Student: How does a small helical binder cover a greasy patch while also satisfying the acidic and basic side chains around it? That is the problem at this site on the DNA-binding TFAR19-related protein from Parvarchaeum.

The target sequence, possibly one domain of the protein, is: MEYGTNDIESLEQKKQLQKMRQEVLTKFLTKEARERLGNIKYGHPELADEVENMLIQSALTGRLKTIIDDKKLKELLQAISQPKKEQKIKFEDK

The starting minibinder is: MSKKERIKILIEKIVSLYDMLIQVILDRDNLGSEEERERSERLIRRTVFFIRANKRELRRLLNS

Tutor: The binder's first helix lies across the target's nonpolar M54 and L76, with the second helix alongside. The target's E50, R63, K71, K72 and E75 supply the surrounding charges. All structures here are computed, and each binding change reflects how a prediction model rates that variant's interface, with nothing measured.

Student: The first trial is R52A, in the binder's second helix. The arginine only grazes the target from I80 to P83. What does trimming it do?

Tutor: The variant scores below the start, which remains the running best. Alanine cannot be placed reliably, so the contacts offer no explanation.

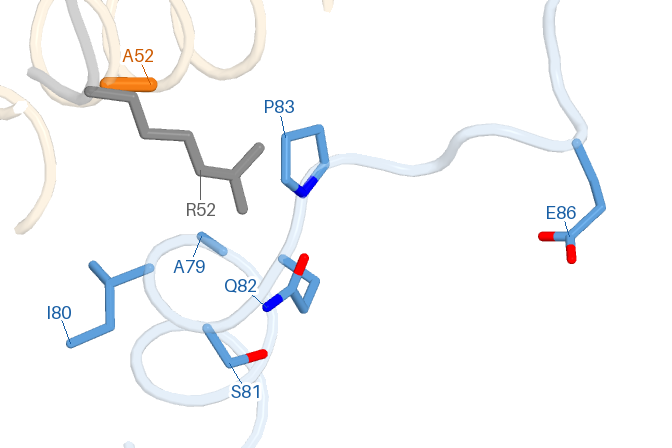
R52A is shown near target A79 to P83, with the old side chain gray, the new one orange and target residues blue. The close-ups each come from a single predicted structure, whose polar contacts are dashed; some don't hold up in repeat predictions, and the text doesn't count them.

Student: What about Y18W, in the first helix? The tyrosine hydrogen-bonds to target E50 and rests against E50 and M54.

Tutor: Computed binding goes up, and Y18W is carried forward. Tryptophan keeps those contacts and also reaches target V51, L76 and I80. Binder V48 gains contact with I80, while binder I22 and I25 lose some packing. The larger ring probably fills the nonpolar patch more completely.

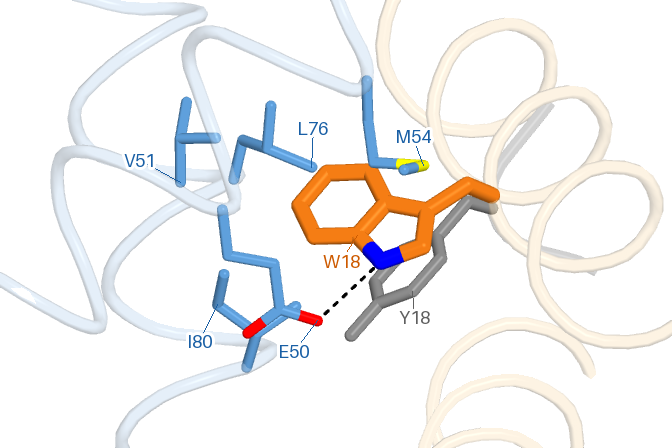
Y18W is shown with target E50, V51, M54, L76 and I80.

Student: Farther along that helix, R28 forms a salt bridge with target E75. How does R28I fare?

Tutor: It underperforms in silico, so R28 stays. Isoleucine cannot pair with a carboxylate, which may explain the drop, though its modelled position is too uncertain to interpret.

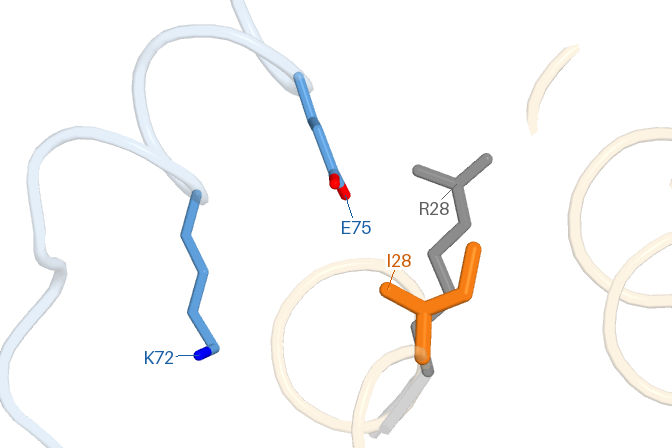
R28I is shown with target K72 and E75.

Student: In the running best, binder R52 brushes the target from A79 to P83. What happens with R52H?

Tutor: It scores far above the running best and is kept along with Y18W. Histidine hydrogen-bonds to the backbone of target I80 and lies against that residue, which binder I51 now touches too. A compact ring with a polar group seems to settle here better than a long, flexible arginine.

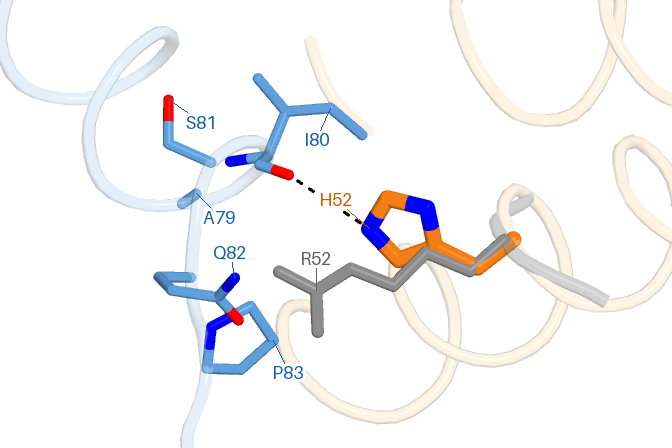
R52H is shown beside target A79, I80, S81, Q82 and P83.

Student: Q23, in the first helix, hydrogen-bonds to the backbone of target R63. What does Q23N do?

Tutor: It is expected to hurt, so glutamine stays. Asparagine hardly reaches R63, and the hydrogen bond disappears, although binder L26 picks up target I68. The amide is the same, but a stem one carbon shorter probably cannot span the gap.

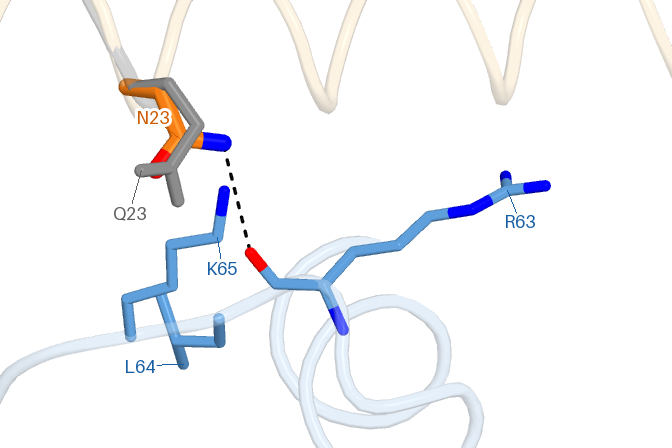
Q23N is shown with target R63, L64 and K65.

Student: And V15I, where the first helix's valine sits against target M54?

Tutor: Computed binding is about level, and V15 is retained. Isoleucine touches the same methionine, so its extra carbon apparently finds nothing useful to add.

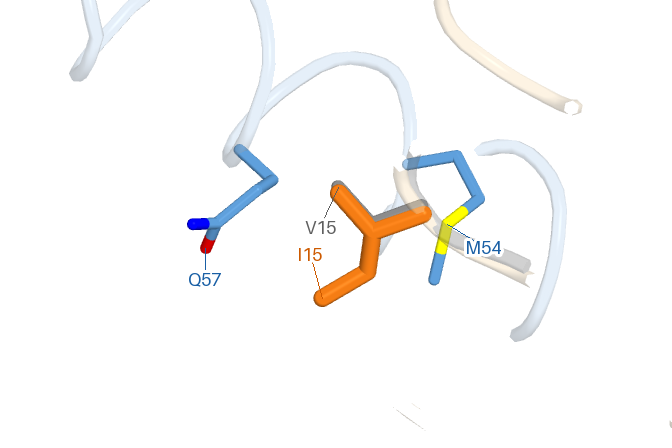
V15I is shown with target M54 and Q57.

Student: Its neighbor I14 has no consistent contact with the target. What comes of I14K?

Tutor: It outperforms the running best in silico and joins Y18W+R52H. Lysine makes a salt bridge with target E50 and lies along M54. Elsewhere, binder R59 pairs with target E46, binder V15 shifts from M54 to Q57, and binder W18 loses its hydrogen bond to E50. Lysine plausibly suits this boundary because its carbon stem can cover methionine while its charged tip meets glutamate.

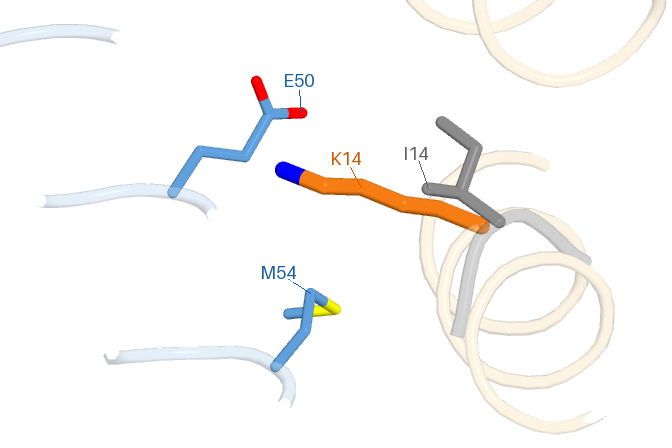
I14K is shown with target E50 and M54.

Student: I25, in the first helix, leans on target E75 and L76, and its backbone hydrogen-bonds to K72. How does I25Q compare?

Tutor: Computed binding falls sharply, so I25 stays. Glutamine still touches E75 and L76, but the hydrogen bond now goes to E75's backbone, and binder K14 loses its hold on E50 and M54. A polar amide is probably a poor replacement for a branched hydrocarbon beside leucine.

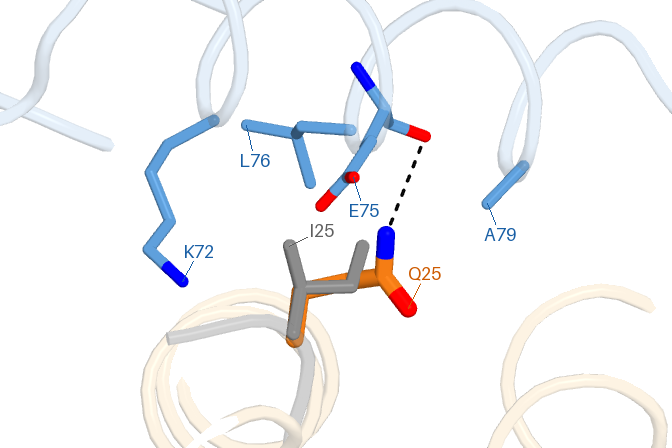
I25Q is shown with target K72, E75, L76 and A79.

Student: Binder H52 rests on target I80 and hydrogen-bonds to its backbone. What about H52Y?

Tutor: The two score about the same, and histidine remains. Tyrosine preserves both interactions and adds contact with target P83, while binder R59 loses its bridge to E46. This supports the idea that the position suits a ring able to hydrogen-bond.

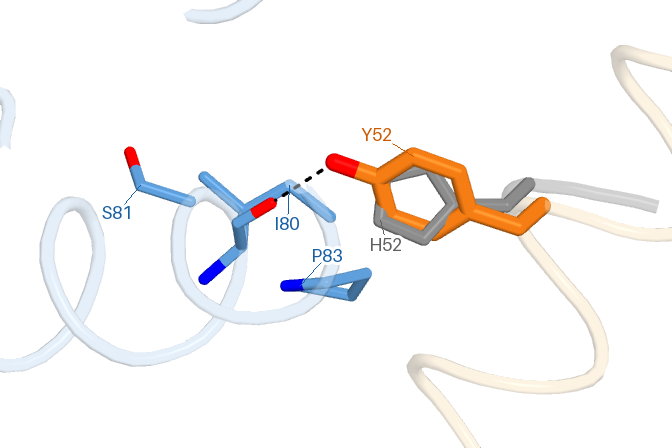
H52Y is shown with target I80, S81 and P83.

Student: I11, early in the first helix, makes no lasting target contact. What is the effect of I11K?

Tutor: It scores below the running best and is dropped. Lysine finds no steady partner either. The only contact change is that binder D29 no longer sits close to the like-charged target E75, which does not explain the decline.

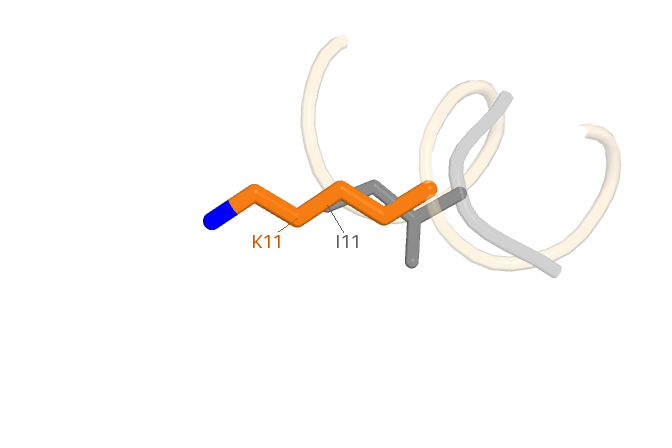
I11K is shown with no target residue close enough to be drawn.

Student: L26, also in the first helix, lies against target K72. How does L26M do?

Tutor: Computed binding hardly moves, so leucine stays. Methionine keeps K72 and reaches target I68, but binder Q23 loses its hydrogen bond to R63's backbone. The gain and loss may offset each other.

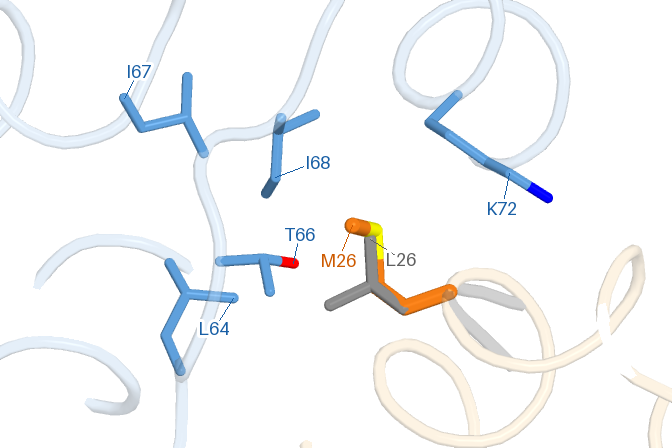
L26M is shown with target L64, T66, I67, I68 and K72.

Student: And if that same leucine against K72 undergoes the substitution L26Y?

Tutor: That is expected to hurt a great deal, and it is not kept. Tyrosine touches target T66 instead of K72. Binder W18 loses its packing against E50, I22 its contact with L55, and Q23 its hydrogen bond, although H52 gains target P83. Methionine loses that hydrogen bond too without a net penalty, so the likelier cause is a bulky, rigid ring disturbing the seating of the helix.

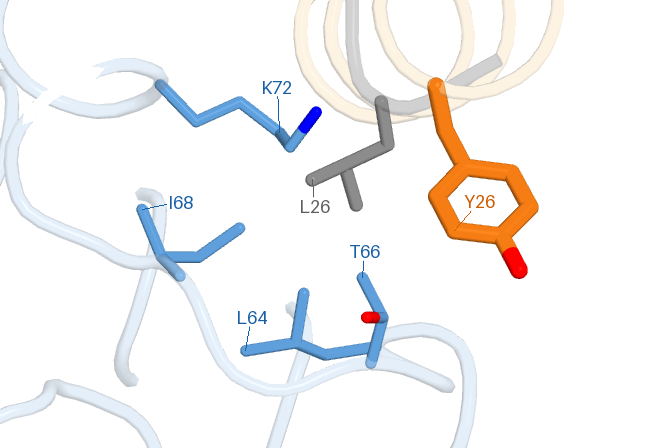
L26Y is shown with target L64, T66, I68 and K72.

Student: Binder W18 touches target E50, V51, M54, L76 and I80. With K14 and H52 now present, what does the reversal W18Y do?

Tutor: It scores far below the running best, so tryptophan stays. Tyrosine hydrogen-bonds to E50 and retains M54 and I80, but misses V51 and L76. Among other shifts, binder K14 leaves M54 and binder D29 loses its bridge to K71. Both directions of this swap suggest that broad nonpolar coverage matters more here than a hydrogen bond to E50.

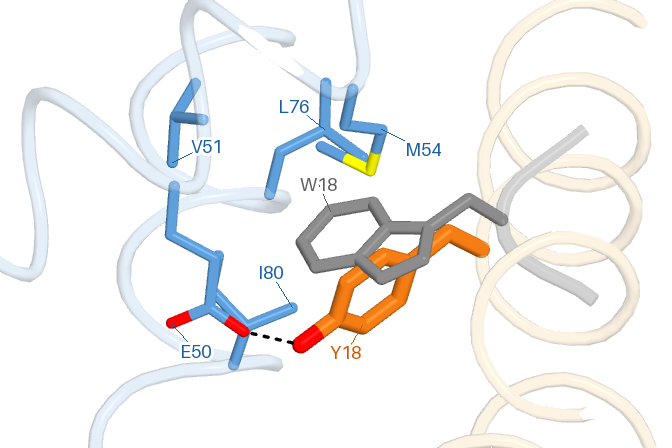
W18Y is shown among target E50, V51, M54, L76 and I80.

Student: What about W18R, replacing the ring that spans those same residues from E50 to I80?

Tutor: Computed binding goes down steeply, and W18 again remains. The arginine has no dependable modelled position. Although it could in principle pair with E50, it would presumably bring charge into a mostly nonpolar patch and give up the ring's broad surface.

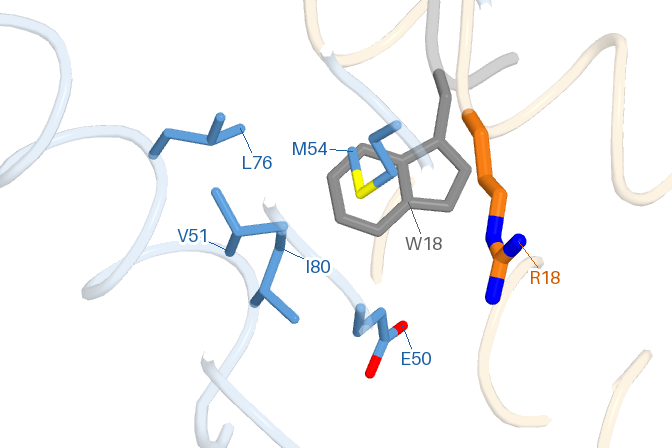
W18R is shown among target E50, V51, M54, L76 and I80.

Student: Binder K14 bridges to target E50 and lies along M54. How does K14Y compare?

Tutor: It roughly ties in silico, and lysine is retained. Tyrosine touches both residues and hydrogen-bonds to E50. Binder W18 regains its own bond to E50, while binder R59 loses E46. A positive charge therefore seems optional, provided the side chain covers M54 and offers E50 a polar partner.

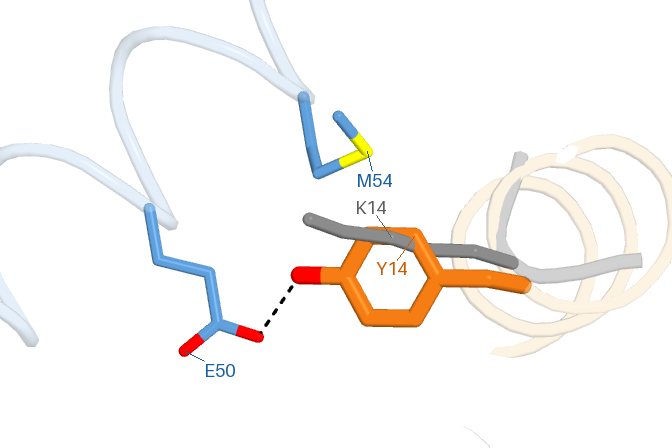
K14Y is shown with target E50 and M54.

Student: I22, in the first helix, nestles against target L55 and L76. What happens with I22V?

Tutor: It underperforms by a wide margin in silico, so I22 stays. Valine only skims target L55, L64 and L76. The backbone hydrogen bond from binder I25 to K72 disappears, as does the bridge from binder D29 to K71. Removing one carbon probably loosens a close fit that supports the neighboring contacts.

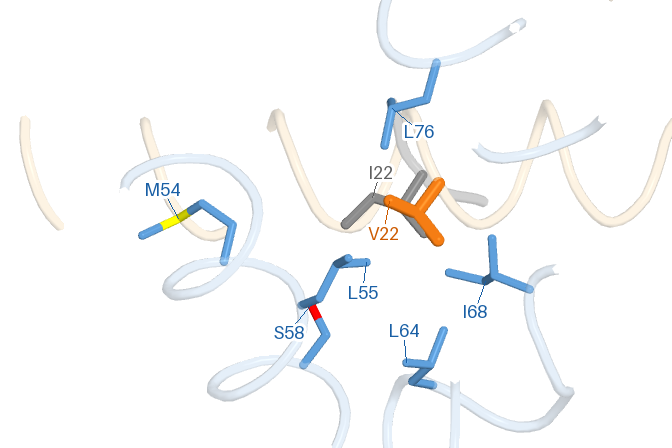
I22V is shown with target M54, L55, S58, L64, I68 and L76.

Student: Which design comes out best overall?

Tutor: The one carrying I14K+Y18W+R52H. It scores far above the start, and its interface is predicted with confidence.

Its sequence is: MSKKERIKILIEKKVSLWDMLIQVILDRDNLGSEEERERSERLIRRTVFFIHANKRELRRLLNS

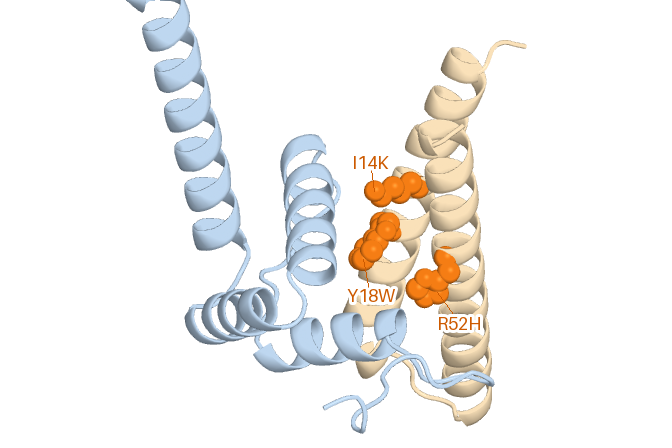
The whole final complex is shown with the target pale blue, the binder pale orange and the side chains of I14K+Y18W+R52H as orange spheres.

Student: So what does this target want from a binder?

Tutor: The predictions favor a closely fitted nonpolar center on the first helix: W18 spread across target V51, M54, L76 and I80, I22 against L55 and L76, and I25 against L76. Binder position 26 accepts leucine or methionine. On the second helix, position 52 favors histidine or tyrosine, rings that rest on target I80 and hydrogen-bond to its backbone.

Around that center, they favor polar groups with enough reach: lysine or tyrosine at binder position 14 for target E50 and M54, glutamine at 23 for the backbone of R63, and arginine at 28 for E75. The modelled interface also pairs binder D19 with target R63, D29 with K71 and K72, K55 with E46 and E50, and R59 with E46, though no trial changes those binder residues.

The predictions argue against shortening binder I22 or Q23, and against tyrosine or arginine at 18, glutamine at 25, tyrosine at 26, isoleucine at 28, alanine at 52 and, for reasons the contacts leave unclear, lysine at 11.